# Fitting a minibinder to an SseB family protein

The surface covered by this 69-residue minibinder includes an exposed strand edge and the loops and helices around it. It belongs to the target, an SseB family protein from Motilimonas.

Target sequence: MTQAIQTPLRTLLAGLENAPSSQDTLWPIFLNTLFHVPLNKVNTATGQQFTLALAPSKVNENVKSLLVSEDKADVALFSSEVTQVQGGELIQRLPAGVELILPFGENAFTISAETVTWLRQNAVPA

Starting binder: SEFRRFSLKDVLVNFLLAFLAERGYKGISEEEMRRFLDEESAKLPPGERNASGFLAILLEWFREWRARQ

In silico complex, binder last:
């Protein structure tokens, strides 16, 4: 029997569906969450390299989307490799113009590329 | 708020299409893929209506699509 794992982030996201005003605590929790990040392997003349497994954004043609999750199974189908990155490190290392997509139940929450930039400028590492 | 909510099914279809296009697959019907996902996901228990459940359906669709080529 597999027991569902409830994390601080998933608890907060569940609360946002019912009480949007609780967003003030979202960002510290996000920054401290470990995400699985999908990578693609690219063979180059000098060896193998890994790139983010990006897709075009459906909402902004100038933006790419990256699907990340606390659960590896949510991201593993479309990648040859998965790495774990804390949210704070992730936003510091993302290229410009990348939005984050977080699966949650039947829905996905999106952190816009603008919000990633804001977090990069305003987040304080623990 | 910048924290926007989207259909996970739409997101996963978008990612699968990008993955397949990068690998040179042609002739894929997004409409057929979405219809299959909608029909099959409605059969899932509520606790399996998530990324893992939807991805398993999309993989099944792709296997069947490939077999028809």
């Amino acid at each position: 029997m597999t027991q569902a794992i409830q994390t601080p982030l998933r608890t907060l996201l569940a609360g946002l569906e019912n009480a949007p005003s609780s967003q003030d605590t979202l960002w510290p929790i996000f920054l401290n969450t470990l995400f699985h990040v999908p990578l693609n392997k690219v063979n180059t003349a000098t060896g193998q390299q890994f790139t983010l497994a990006l897709a075009p954004s459906k909402v902004n043609e100038n933006v790419k989307s990256l699907l990340v999750s606390e659960d590896k199974a949510d991201v593993a189908l479309f990648s040859s490799e998965v790495t774990q990155v804390q949210g704070g490190e992730l936003i510091q290392r993302l290229p410009a113009g990348v939005e984050l997509i977080l699966p949650f139940g039947e829905n996905a929450f999106t952190i816009s590329a603008e919000t990633v930039t804001w977090l990069r400028q305003n987040a304080v590492p623990a | 708020s910048e924290f926007r909510r989207f259909s996970l099914k739409d997101v996963l279809v978008n990612f699968l299409l990008a993955f397949l296009a990068e690998r040179g697959y042609k002739g894929i019907s997004e409409e057929e893929m979405r219809r299959f996902l909608d029909e099959e996901s409605a059969k899932l228990p509520p606790g399996e209506r998530n990324a893992s459940g939807f991805l398993a359906i999309l993989l099944e669709w792709f296997r069947e699509w490939r077999a028809r080529q």

All structures and outcomes here come from computation, not experiment. Each mutant is built on and compared with the reference, the best design so far. Target residues are marked as such; all others are the binder's.

## Mutant 1

Leu8 rests against target Pro103, Glu106 and Asn107, while Ser7 and Ser52 only graze the surface. Does predicted affinity grow or shrink with Ser7Trp, Leu8His and Ser52Asn?

Result: It shrinks, and no reliable pose emerges. Polar histidine may suit the leucine's site poorly, but the replacements cannot be separated.

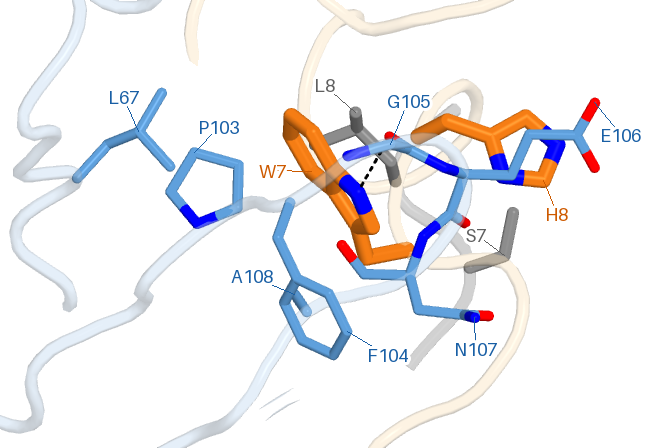
Leu8His and Ser7Trp near target Pro103, Glu106 and Asn107, with old side chains gray, new ones orange and target residues blue. The close-ups each come from a single predicted structure, whose polar contacts are dashed; a bond that most other predictions lack is treated as absent in the text.

## Mutant 2

Leu12 brushes target Leu67 and Phe78, and Phe19 leans on the latter. Do Leu12Asp and Phe19Tyr weaken the modelled interaction?

Result: Yes, greatly, leaving the binder's placement uncertain. A charged aspartate beside hydrophobic residues is a plausible cause.

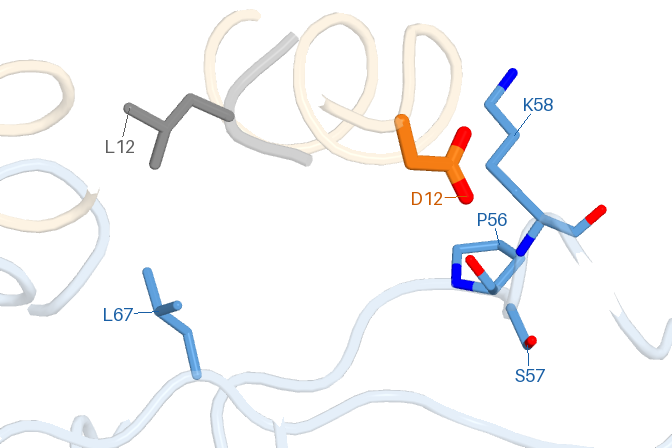
Leu12Asp, overlaid on the earlier design's pose, near target Pro56, Lys58 and Leu67.

## Mutant 3

Asn14 hydrogen-bonds to the backbone of target Pro56, and Phe54 contacts target Glu106. Would Asn14Tyr with Phe54His help or hurt predicted binding?

Result: Hurt. The complex cannot be modelled with confidence, so losing the asparagine's hydrogen bond is only a possible explanation.

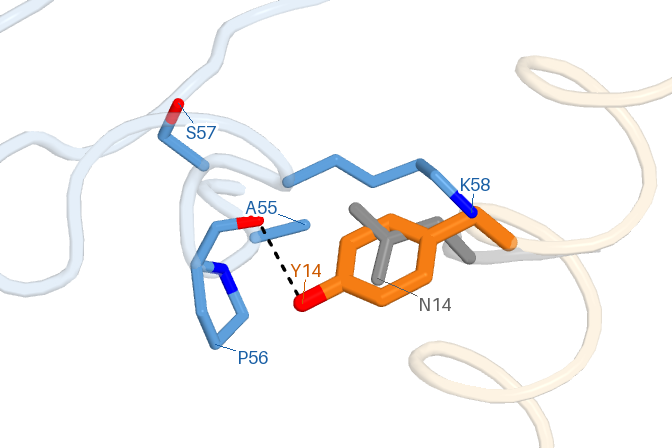
Asn14Tyr beside target Pro56 and Lys58.

## Mutant 4

Leu8 lies against target Pro103, and Asn14 against target Lys58. How does predicted affinity change with Leu8His and Asn14Glu?

Result: It falls sharply, with no dependable pose. Any attraction between glutamate and lysine apparently fails to offset the damage.

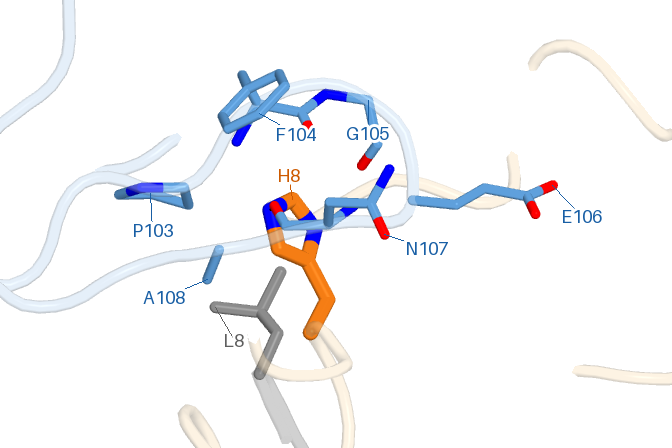
Leu8His beside target residues Pro103 to Ala108.

## Mutant 5

Arg4 pairs backbone to backbone with target Thr110. Is predicted binding preserved with Arg4His?

Result: Yes, essentially, and the reference stays. The pairing persists, probably because it does not use the side chain.

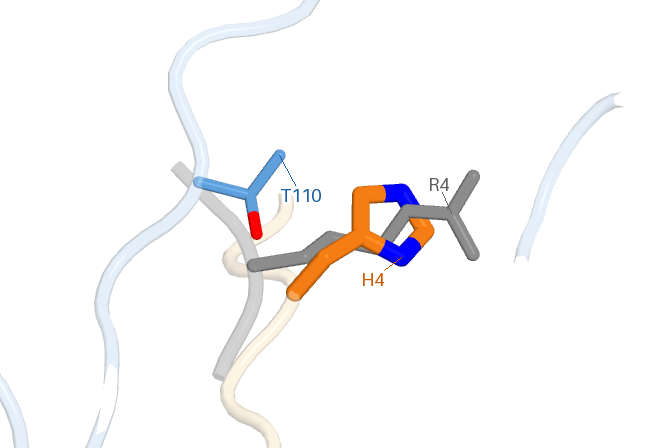
Arg4His next to target Thr110.

## Mutant 6

Leu8 both packs against target Glu106 and bonds to its backbone. After Leu8Ala, is the binder expected to attach better?

Result: No, far less well, and without a trustworthy pose. This lone replacement shows that Leu8 matters, presumably because it fills space that alanine's methyl group cannot.

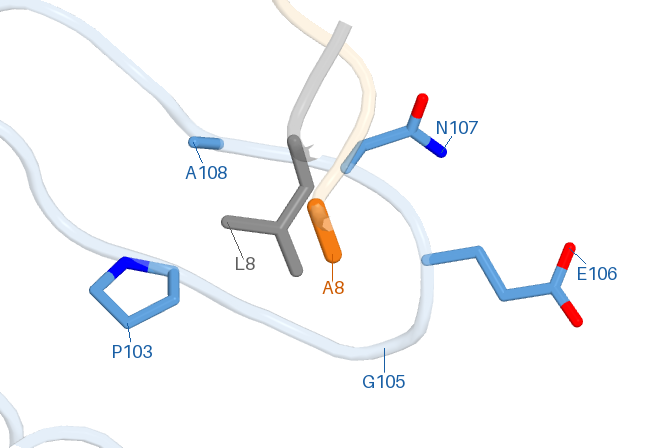
Leu8Ala near target Pro103, Glu106 and Asn107.

## Mutant 7

Ser52 skims target Ala73 and Asp74. Does the Ser52Arg mutant gain or lose predicted affinity?

Result: It gains, becoming the reference. Arginine touches the same residues just as lightly, so contacts do not explain the gain; attraction to the negative target Asp74 might.

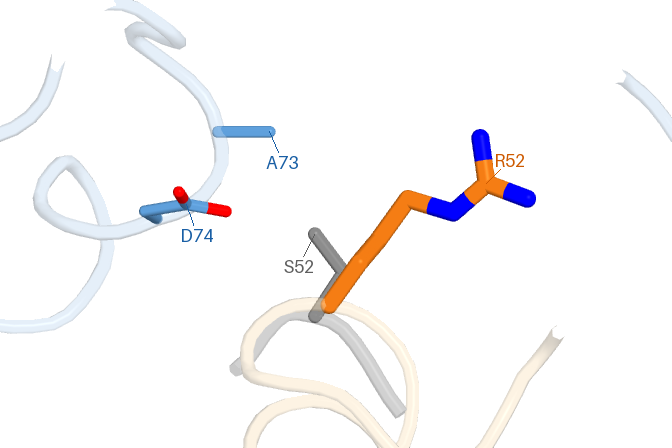
Ser52Arg beside target Ala73 and Asp74.

## Mutant 8

Glu2 hardly reaches the target, while Phe15 nestles among target Ala55, Leu67, Phe78 and their neighbours. Do Glu2Pro and Phe15Tyr weaken the predicted interaction?

Result: No, it is essentially unaffected, and neither is kept. Proline meets target Leu26 and Trp27, and tyrosine hydrogen-bonds to the target backbone from Ser65 to Leu67. The cost of burying a hydroxyl may cancel these additions.

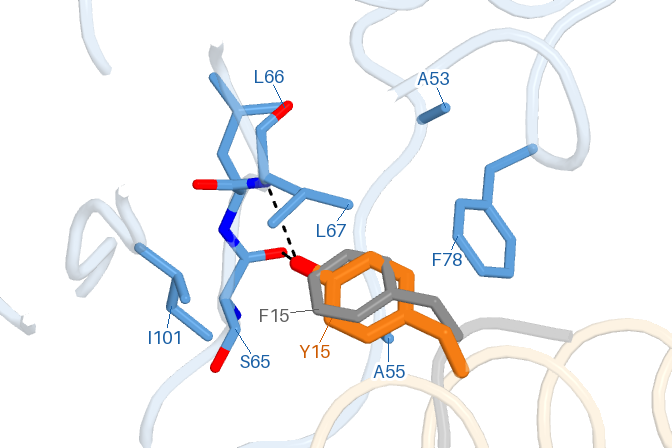
Phe15Tyr among target Ser65, Leu66, Leu67 and Phe78.

## Mutant 9

Phe54 rests on target Glu106. Would Phe54Tyr help or hurt the computed interaction?

Result: Neither, really, so the reference stands. Tyrosine makes only glancing contact, suggesting that this packing contributes little.

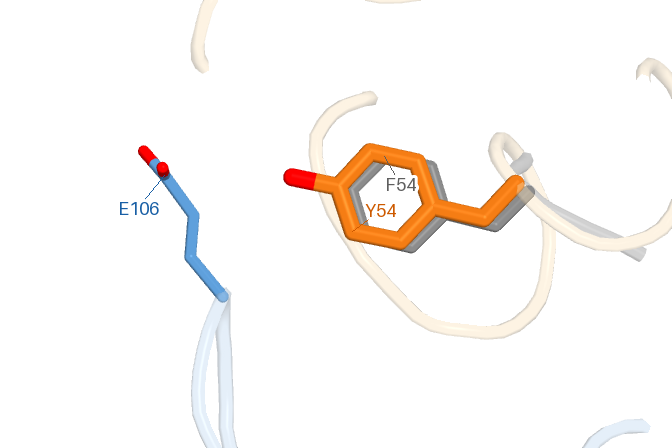
Phe54Tyr next to target Glu106.

## Mutant 10

Phe3 sits among target Leu13, Leu16, Leu26, Phe109 and Ile111. Phe19 contacts target Phe78 and Ser79, and Arg23 hydrogen-bonds to target Asn40. What do Phe3Tyr, Phe19Ile and Arg23Gln do to predicted affinity?

Result: It falls steeply. Tyr3 loses target Leu13, Leu26 and Ile111, Ile19 retains only target Phe78, and Gln23 has no lasting contact. The hydrophobic pocket probably resists tyrosine's hydroxyl, though all three replacements may contribute.

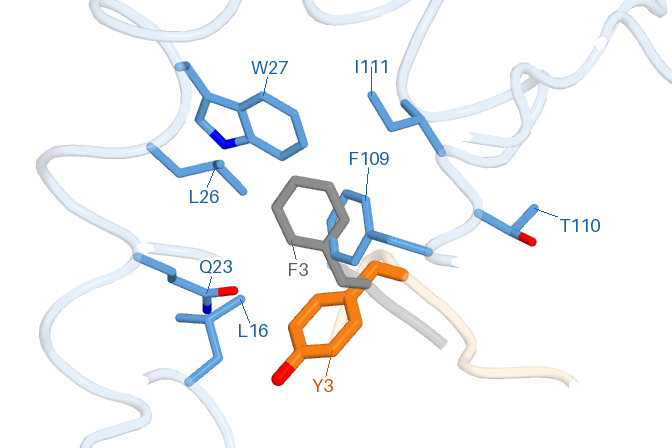
Phe3Tyr among target Leu16, Leu26, Phe109 and Ile111.

## Mutant 11

Ala18 touches target Ala55, Arg23 bonds to target Asn40, and Arg49 lies on target Glu106. Does predicted binding survive Ala18Val, Arg23Leu and Arg49Lys?

Result: Yes, about unchanged, and none is adopted. Valine and lysine keep the old contacts. Arg23's bond and a salt bridge from Glu30 to target Lys58 disappear, so both seem dispensable here.

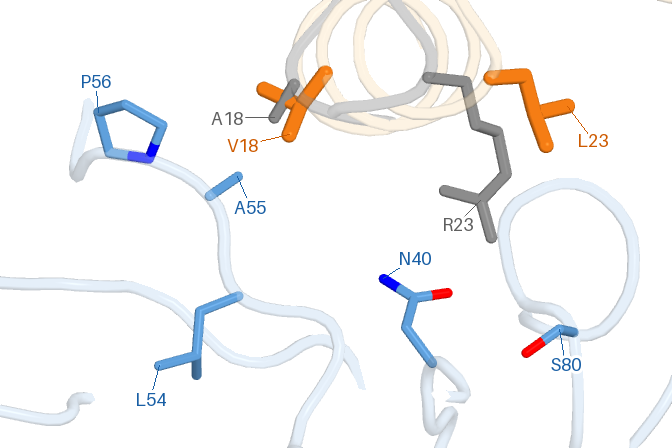
Ala18Val and Arg23Leu near target Ala55 and Asn40.

## Mutant 12

Arg5 lies along target Asn107. Is the binder predicted to attach better after Arg5Lys?

Result: No, about as before, so arginine stays. Lysine, similarly long and positive, keeps that contact and adds target Phe109 without evident benefit.

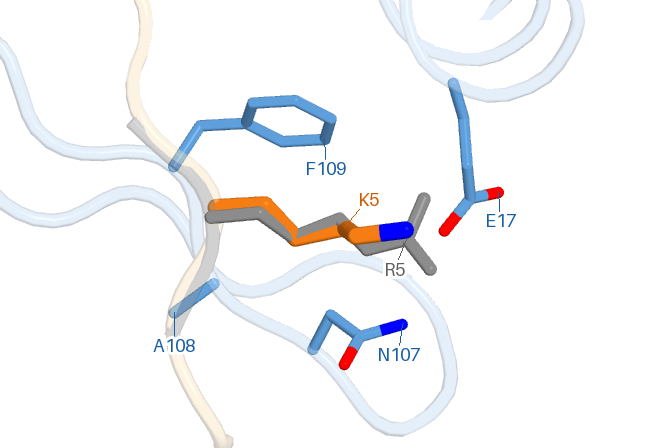
Arg5Lys beside target Asn107 and Phe109.

## Mutant 13

Arg4 pairs with target Thr110, and Phe15 fills the hollow around target Leu67. Is predicted affinity gained or lost with Arg4Leu and Phe15Val?

Result: Much is lost. Leu4 maintains the pairing, but Val15 reaches only target Phe78. The emptied hollow is the likelier cause, although Arg4Leu may share the blame.

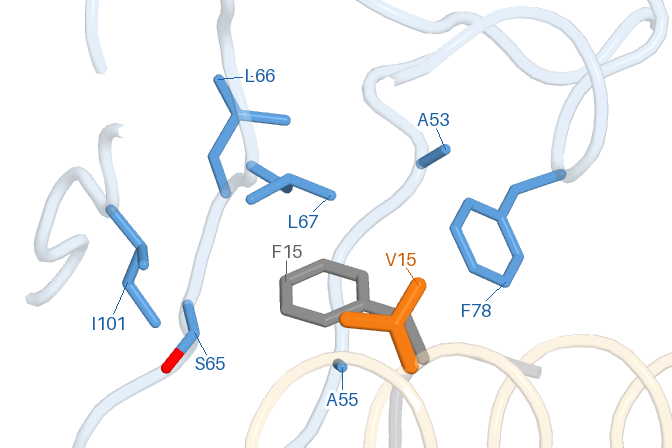
Phe15Val among target Ala55, Leu67, Phe78 and Ile101.

## Mutant 14

Glu2 only brushes the target, while Phe6 contacts target Val59 and Thr110 and pairs with the backbone of target Ala108. Do Glu2Pro and Phe6Val weaken the modelled interaction?

Result: No, it tightens, and both enter the reference. Proline again meets target Leu26 and Trp27, while valine keeps the pairing and packs against target Ala108 and Thr110. Valine's preference for strands may help, but neither replacement is tested alone.

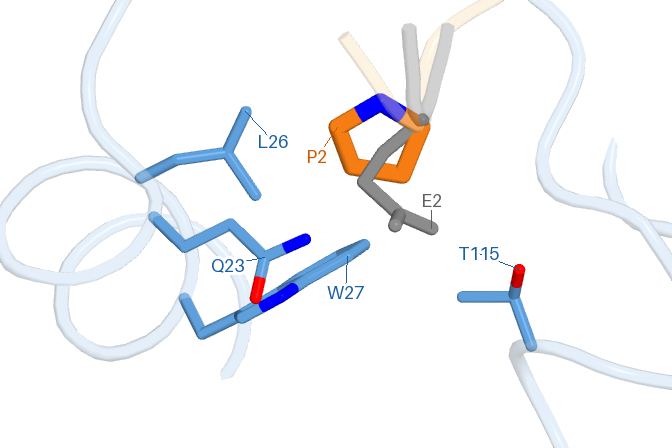
Glu2Pro beside target Leu26 and Trp27.

## Mutant 15

Leu16 and Phe19 press on target Phe78, and Glu22 scarcely meets target Asn40. Would Leu16Val, Phe19Ala and Glu22Phe help or hurt predicted binding?

Result: Help, and all are carried forward. Phe22 spreads across target Asn40, Lys41 and Val42. Ala19 nearly releases target Phe78, but Val16 still touches it, Leu20 joins in, and Arg23 bonds to its backbone. The new ring and the room left by alanine may together let the helix settle more favorably.

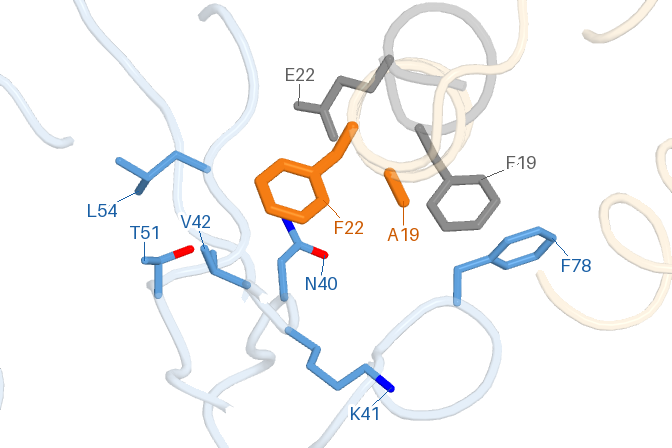
Glu22Phe and Phe19Ala with target Asn40, Lys41, Val42 and Phe78.

## Mutant 16

Phe15 now contacts target Pro38, Leu67 and Phe78. How does predicted affinity respond to Phe15Trp?

Result: It holds steady, and phenylalanine remains. Tryptophan also reaches target Val75 and bonds to the backbone of target Ala53, so the hollow seems to accept a larger ring without rewarding it.

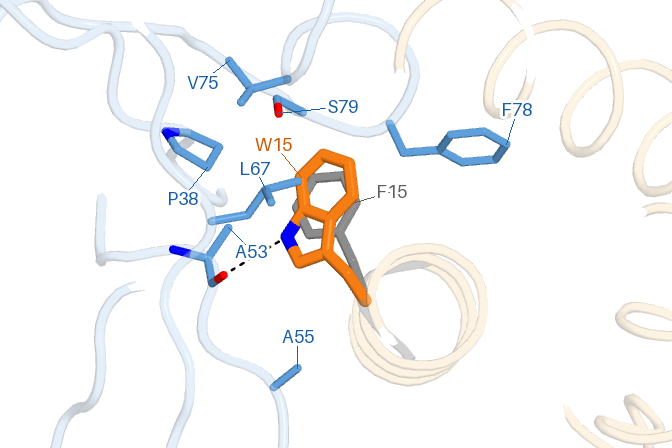
Phe15Trp among target Pro38, Ala53, Leu67, Val75 and Phe78.

## Mutant 17

Arg4 pairs with target Thr110, Asn14 bonds to target Pro56, and Leu20 touches target Phe78. Is predicted binding preserved with Arg4Val, Asn14Met and Leu20Met?

Result: No, it is greatly reduced. Val4 keeps the pairing, but Met14 touches the proline without a hydrogen bond, and Met20 makes no consistent contact. Either loss could matter, and Arg4Val cannot be ruled out.

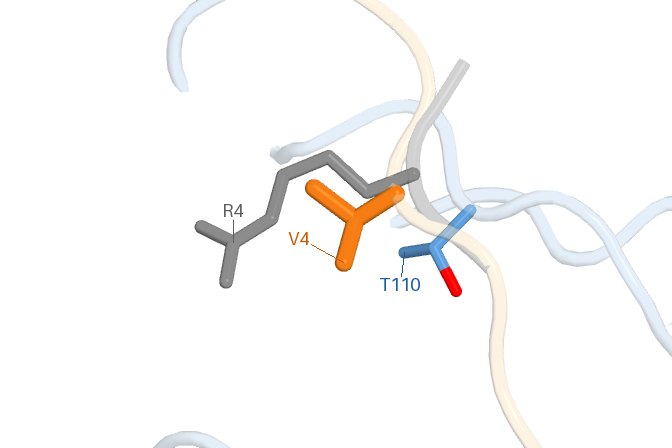
Arg4Val next to target Thr110.

## Mutant 18

Phe22 covers target Asn40 to Val42, Arg23 bonds to target Phe78 and Ser80, and Arg52 rests on target Ala73. After Phe22Gln, Arg23Leu and Arg52Tyr, is the binder expected to attach better?

Result: No, far less well. Gln22 merely grazes target Asn40, Leu23 loses hold, and Tyr52 contacts target Met1 instead. Lost packing, hydrogen bonds and positive charge may all contribute.

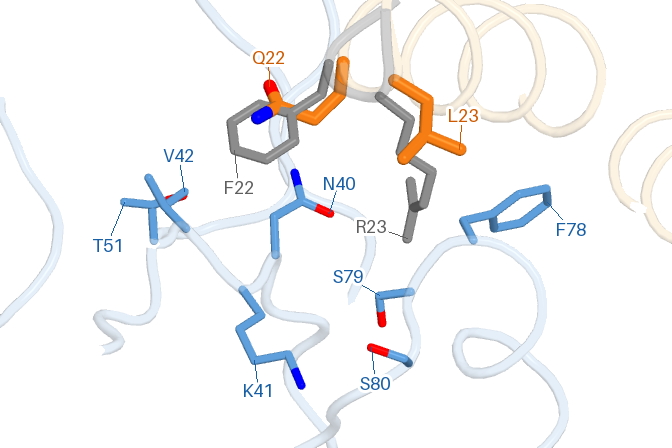
Phe22Gln and Arg23Leu near target Asn40, Val42, Phe78 and Ser80.

## What this target wants

The best design is mutant 15, predicted to bind far better than the start. It carries Glu2Pro, Phe6Val, Leu16Val, Phe19Ala, Glu22Phe and Ser52Arg.

Final binder: SPFRRVSLKDVLVNFVLAALAFRGYKGISEEEMRRFLDEESAKLPPGERNARGFLAILLEWFREWRARQ

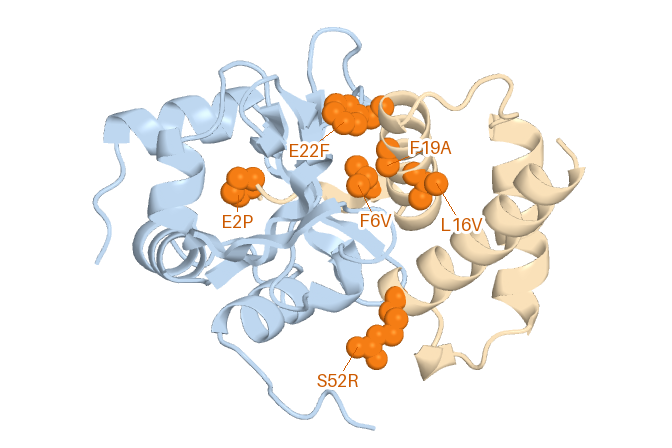
The whole final complex, with the target pale blue, the binder pale orange and side chains that differ from the start as orange spheres.

The predictions favor a binder strand whose backbone pairs at positions 4 and 6 with target Thr110 and Ala108, flanked by hydrophobic anchors: Phe3 in the leucine-rich pocket and Leu8 against target Pro103. Along the first helix they favor Asn14 for its bond to the target backbone, an aromatic ring at 15, and nonpolar packing around target Phe78. Arginine at 52 helps as a single replacement, whereas Pro2 with Val6, and Phe22 with Val16 and Ala19, are supported only as groups.

The predictions argue against shrinking Leu8 to alanine and, less directly, against a small side chain at 15, a negative charge at 12, or added polarity at 3, 8 and 22. Extra hydrogen bonds from position 15 bring no clear advantage over a well-fitted nonpolar ring.